The starting design is a 94-residue minibinder that lies against a mostly helical surface of its target, a terminase from Hyphomicrobiales.

Target sequence: MNLTKQNPAPSHLKAPTKKWWRAVTDEFDLEPHHLRLLQLAAEAWDSAQAARAVIQTEGMTFVDRFGSPRARPEVGIERDSRLAFARLVRELDLDCAPPSSTPRPPALNSNRRAANAR

Starting design: SRRSLFEAMDPDMIDAVLEYLAREGYSRAARREGAGAASTPEGAEEIAEDAERIVAEPARRFTGSELKGREILRELRPRIVAVVAAVVEEAARQ

Computed backbone of the complex, before any changes:
Amino acid sequence: MNLTKQNPAPSHLKAPTKKWWRAVTDEFDLEPHHLRLLQLAAEAWDSAQAARAVIQTEGMTFVDRFGSPRARPEVGIERDSRLAFARLVRELDLDCAPPSSTPRPPALNSNRRAANAR
Amino acid sequence: SRRSLFEAMDPDMIDAVLEYLAREGYSRAARREGAGAASTPEGAEEIAEDAERIVAEPARRFTGSELKGREILRELRPRIVAVVAAVVEEAARQ
């Protein structure tokens, strides 16, 4: 492709996360605030994967200078980042529950109205 | 296009979403009925059913077919149950 897409994946994202970004932005016509949420979700996912990689190579604990086992900080980072990703994706996908109340920034579905008639 | 948020996600991303939904569902059930009721097998099943409903609607909308949406859920059902069970067990220990 000779032209940059309108919403290119941020260059700092890891390759698998850039692939996900492109799949989402190719399918949905996102508003600017949704793009900010998508970037935060993508960054959270990369943080979770980076922390997970440390855990996989170094283990969930380390022994401090006094001989006591301690949880690596990456254990908490991985969990918090993984859940932050999920929360942000859920915010992007506000249309999956029957509302008794109201969506209060515009839902992702408002950009997808052209997909089908009711 | 046939892609959806769930079709673009790898299994680990899907697991993260299911874990979040299970934790939110447990918190809601525990606030409404108390932690004991939320931690029973019946409470866990209700949380799993809620998570399925939240996942199923986008799958159905983006695939354009209720049959295909049900196939996606059939593949995800064991994972939903496992994730909810783990979340409920963890919460019960606290």

The binder's first helix runs along the target from R82 to R90, with binder M13 set against target W20, W45 and F85. Binder D12 and E19 form salt bridges with target R52 and R82, respectively. The loop before this helix reaches target V24, E27, F28, V89 and D93, while the third helix also meets F28 and D93.

None of these binders has been made or tested; all structures and binding effects are predictions.

## M9V

What does M9V do to binding? It is predicted to impair it, so methionine stays. In the binder's opening loop, M9 rests against target V89. Valine loses that contact and only grazes target W20, and the binder shifts. The shorter, branched side chain probably cannot span the gap to V89.

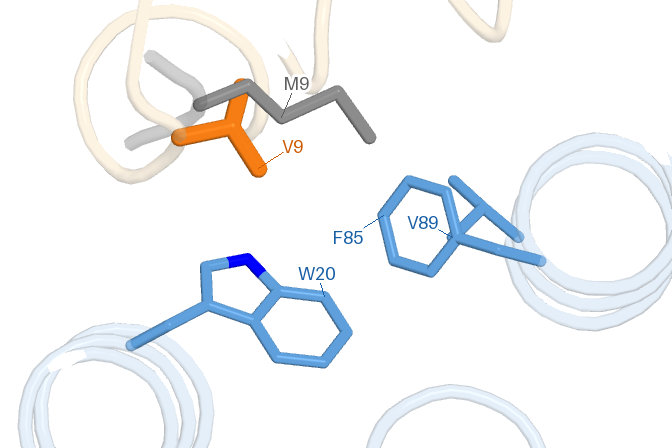
M9V is shown with target W20, F85 and V89, with the old side chain in gray, the new one in orange and target residues in blue. Only one of the repeated predictions is pictured each time, with dashes for its possible hydrogen bonds; the text follows the consensus of the predictions, so the two can differ.

## A16W

Does the A16W mutant retain, exceed or fall short of the binding of the best design so far? It falls far short in the prediction and is dropped. Binder A16, on the first helix, sits against target R82 and F85. With tryptophan there, no reliable bound arrangement emerges. A space that suits a methyl group likely has no room for a double ring.

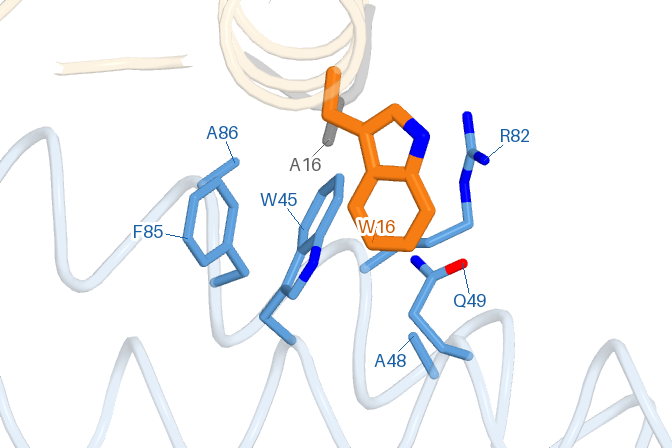
A16W is shown among target W45, R82, F85 and A86.

## L5V

Is L5V harmful or helpful to the complex? Neither: it is predicted to be roughly neutral, and leucine is kept. L5, in the binder's loop, touches target V24, F28 and D93. Valine gives up V24 but holds the others, suggesting that a smaller hydrophobic side chain can do most of the job.

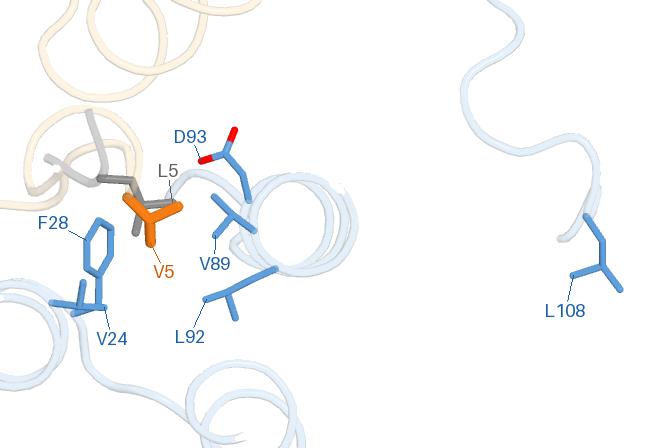
L5V appears with target residues including V24, F28 and D93.

## E19D

After E19D, how well does this binder bind? About as well as before, by prediction, so E19 remains. On the binder's first helix, glutamate pairs with target R82 and leans on L83. Aspartate, one carbon shorter, keeps the salt bridge but loses L83. The binder also moves and its L5 meets target L92, which may offset the loss.

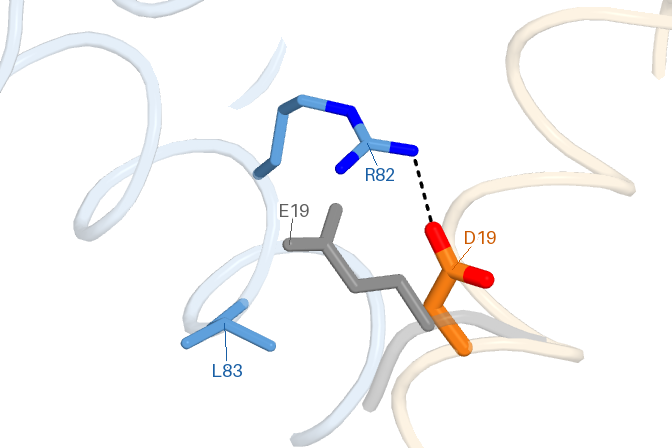
E19D is shown beside target R82 and L83.

## I54T

How does the I54T mutant bind compared with the best design so far? Its computed binding is much the same, and it is not carried forward. I54, on the binder's third helix, only brushes target R90. The smaller, more polar threonine makes fuller contact with that arginine, to no evident benefit.

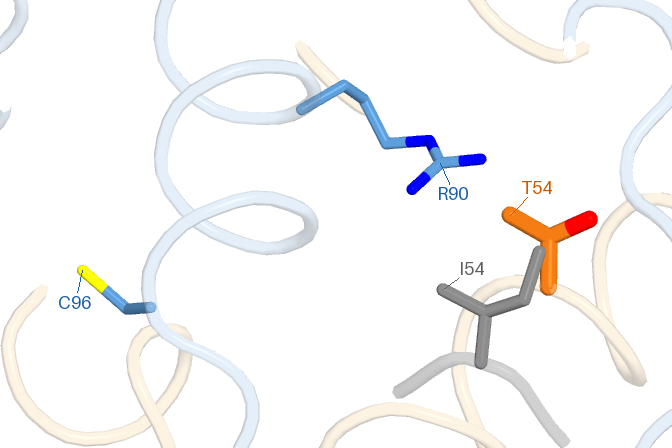
I54T is shown with target R90 and C96.

## A16D

Is the A16D mutant predicted to improve on the best design so far? No, it is a large step backward, and alanine stays. Where binder A16 fits against target R82 and F85, aspartate leaves the complex without a dependable model. Although an acid might pair with R82, burying a charge beside F85 probably costs more. Together with A16W, this suggests that the site needs something both small and nonpolar.

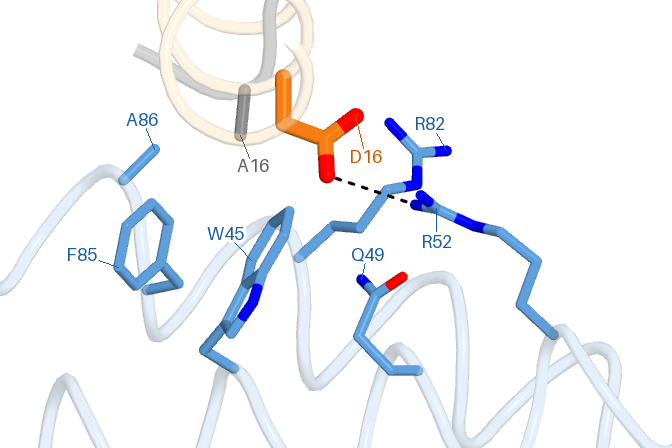
A16D appears among target W45, R52, R82 and F85.

## R2Y

What effect does R2Y have on binding? Predicted binding is essentially unchanged, so the mutation is set aside. R2, in the binder's loop, hardly reaches target E27, and tyrosine makes similarly faint contact with target L94 and C96. Binder R3 also comes away from E27. Neither side chain at position 2 seems to contribute much here.

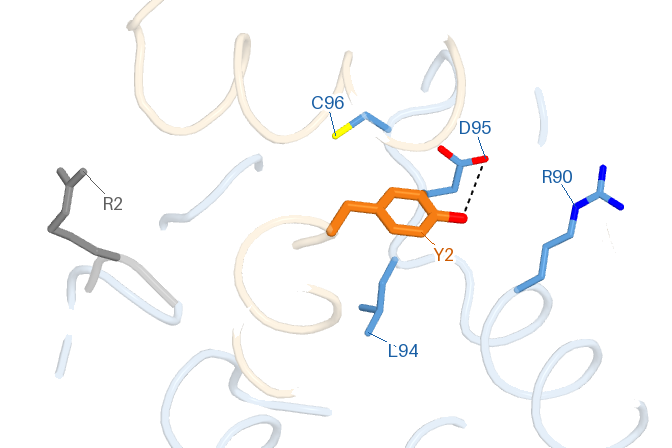
R2Y is shown near target L94 and C96, with the old binder laid onto the new pose.

## A8L

Does the A8L mutant match, exceed or fall short of the best design so far? It exceeds it in predicted binding and takes its place. Binder A8, in the loop, only skims target W20 and A23. Leucine settles against target A23, V24, E27 and F28 as the binder repositions. The gain plausibly comes from covering a largely hydrophobic patch that alanine is too short to fill.

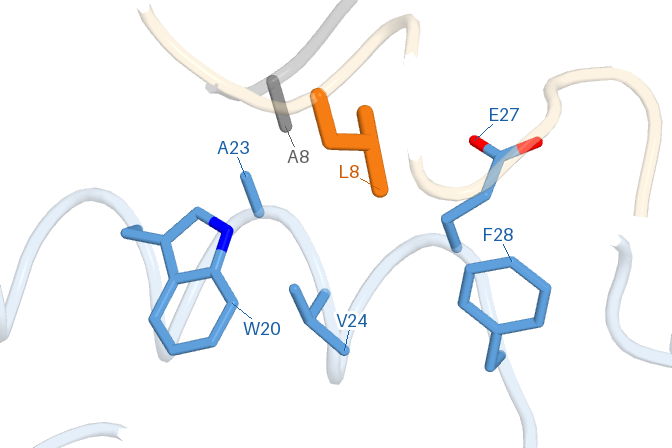
A8L is shown with target W20, A23, V24, E27 and F28.

## F62P

Does F62P help or harm the complex? It is predicted to harm it and is not kept. With A8L in place, F62 on the binder's third helix no longer has a lasting target contact, and proline has none either, so direct contacts do not explain the loss. The binder does shift, perhaps because proline, which lacks a backbone amide hydrogen, disturbs the helix.

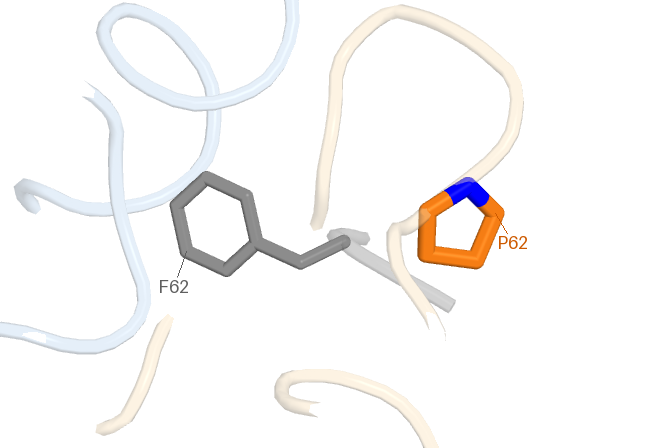
F62P is shown with the old binder laid onto the new pose and no target residue near enough to draw.

## M13V

How well does the binder bind after M13V? It is expected to bind far less well, so methionine stays. From the binder's first helix, M13 nestles against the aromatic target residues W20, W45 and F85. The valine mutant cannot be placed on the target with confidence. Valine is probably too short to fill this cluster, and its branching also suits a helix less well.

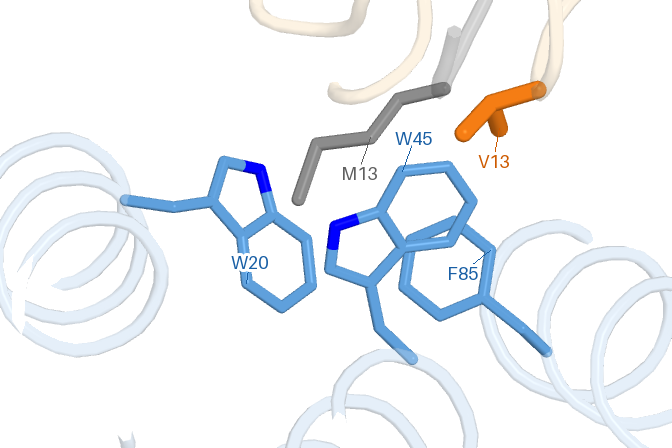
M13V appears with target W20, W45 and F85.

## I54H

How does the I54H mutant compare with the best design so far? It is modelled to bind about equally well, and isoleucine remains. Binder I54 now lies against target R90. Histidine replaces that packing with a hydrogen bond to the same arginine, and the pose adjusts. As with threonine, the position appears tolerant of a polar side chain.

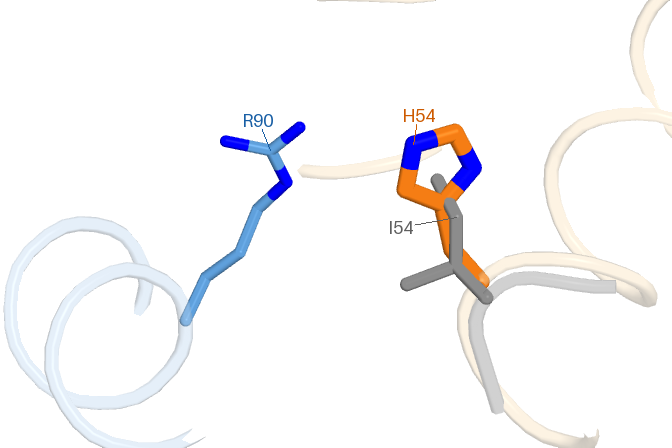
I54H is shown beside target R90, with the old binder overlaid on the new pose.

## R2S

Is the R2S mutant predicted to be an improvement? No, it is roughly equal, and R2 stays. Arginine and serine alike make only glancing contact with target E27 from the binder's loop. Opposite charges seem to add little when they scarcely meet.

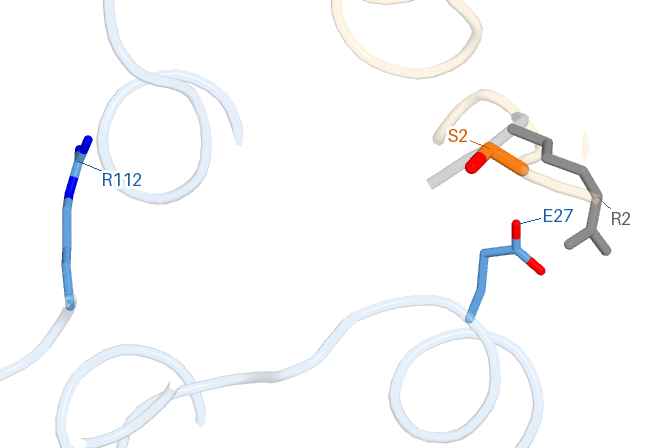
R2S is shown with target E27 and R112.

## F62Q

What does F62Q do to binding? It enhances predicted binding and joins A8L in the best design so far. Where binder F62 has no settled partner, glutamine rests on target F28 and hydrogen-bonds to both the backbone and side chain of target D93. Its amide seems well suited to this polar spot beside a hydrophobic patch. Binder V17 also gains contact with target V89, and binder R61 hydrogen-bonds to the backbone of target C96.

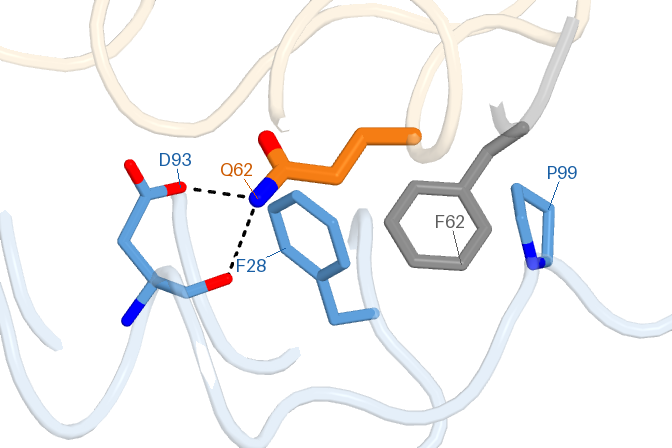
F62Q is shown with target F28, D93 and P99, with the old binder laid onto the new pose.

## R3G

Does the R3G mutant retain, exceed or fall short of the binding of the best design so far? It is computed to fall short, so arginine stays. R3, in the binder's loop, holds target E27 through packing, a salt bridge and a backbone hydrogen bond. Glycine keeps none of these, possibly because it also loosens the loop.

Binder R2 moves against target E27, and the backbone of binder L5 hydrogen-bonds to target D93. However, binder L8, A16 and V17 lose their respective contacts with target A23, F85 and V89.

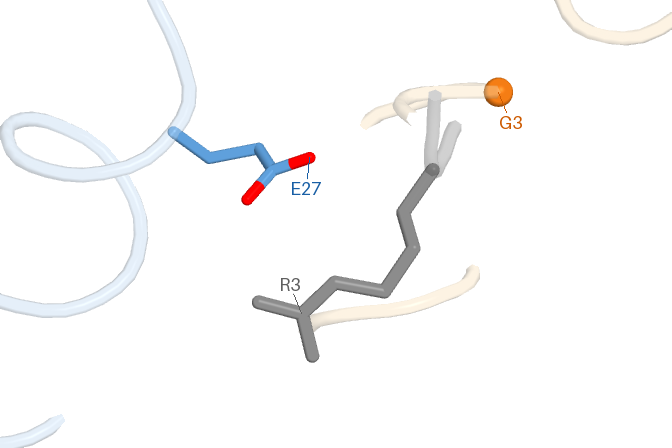
R3G is shown beside target E27.

## P58M

Is P58M harmful or helpful to the complex? Helpful, according to the prediction, and it is carried forward with A8L and F62Q. Proline and methionine both press on target D93 from the binder's third helix, so that contact does not explain the gain. Methionine may let the helix sit more comfortably.

Changes elsewhere are mixed. Binder R2 gains packing against target E27 and F28, while binder L5 leaves target D93 and binder L8 leaves target F28. Binder R61 loses a hydrogen bond to the D93 backbone and approaches the like charge of target R90.

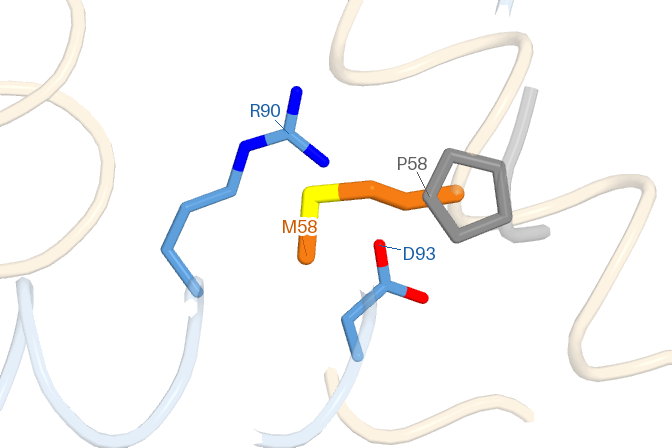
P58M appears with target R90 and D93, with the old binder overlaid on the new pose.

## R3K

After R3K, how well does this binder bind? It is expected to bind about as well as before, and R3 is retained. Lysine preserves the loop's backbone hydrogen bond and packing with target E27, though not the salt bridge. Set beside R3G, this suggests that those shared contacts matter more than the salt bridge itself.

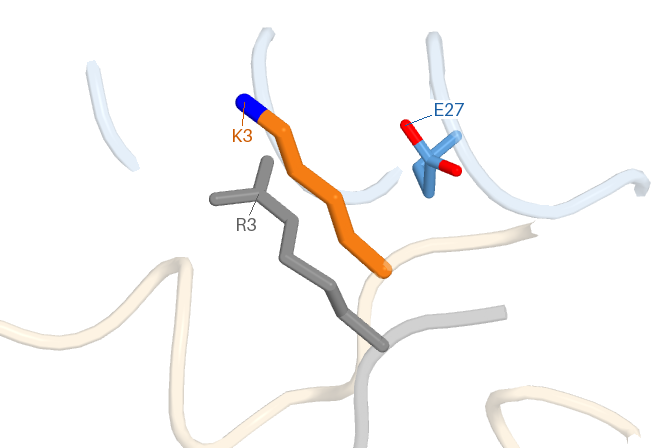
R3K is shown beside target E27.

## Y20E

How does the Y20E mutant bind compared with the best design so far? Its predicted binding is about the same, so tyrosine stays. Y20, on the binder's first helix, lies across target A86, R87 and R90. Glutamate touches target L83, A86 and R87 and forms salt bridges with R87 and R90.

Target R90 also gains packing from binder L21 and a salt bridge from binder E24, and is no longer close to binder R61. The cost of drawing charged groups out of water may cancel these apparent gains.

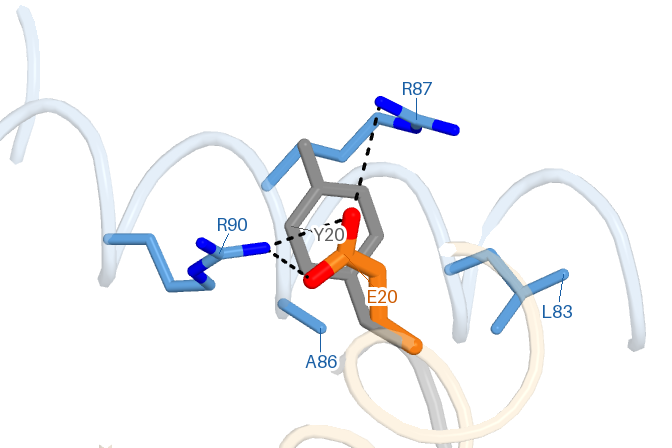
Y20E is shown with target L83, A86, R87 and R90.

## The overall best design

Which design comes out on top? The one combining A8L, F62Q and P58M, which is predicted to bind far better than the start and has a confidently modelled interface.

Final design: SRRSLFELMDPDMIDAVLEYLAREGYSRAARREGAGAASTPEGAEEIAEDAERIVAEMARRQTGSELKGREILRELRPRIVAVVAAVVEEAARQ

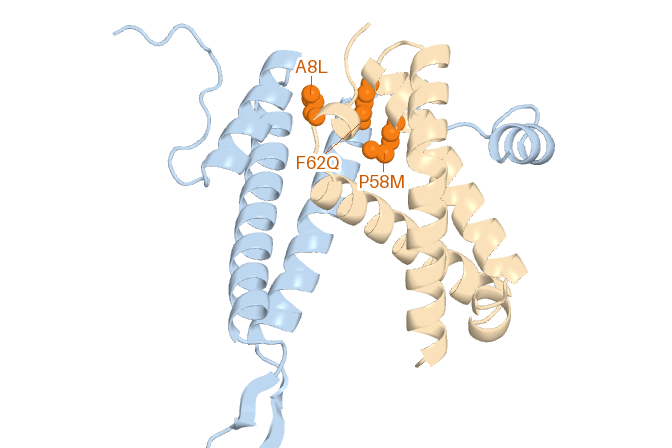
The whole final complex is shown with the target in pale blue, the binder in pale orange and side chains that differ from the start as orange spheres.

What does this target want from a binder? On the binder's first helix, the predictions favor a long hydrophobic side chain at position 13, against target W20, W45 and F85, and a small nonpolar one at 16. Acids at binder 12 and 19 pair with target R52 and R82.

In the binder's loop, they favor leucine at 8 for the patch around target V24, methionine at 9 to reach target V89, and arginine or lysine at 3 beside target E27. On the third helix, they favor methionine at 58 and a hydrogen-bonding glutamine at 62, both facing target D93. Binder positions 2, 5, 19, 20 and 54 tolerate the substitutions tried.

The predictions argue against bulk or negative charge at binder position 16, shortening the methionine at 9 or 13 to valine, glycine at 3, and proline at 58 or 62.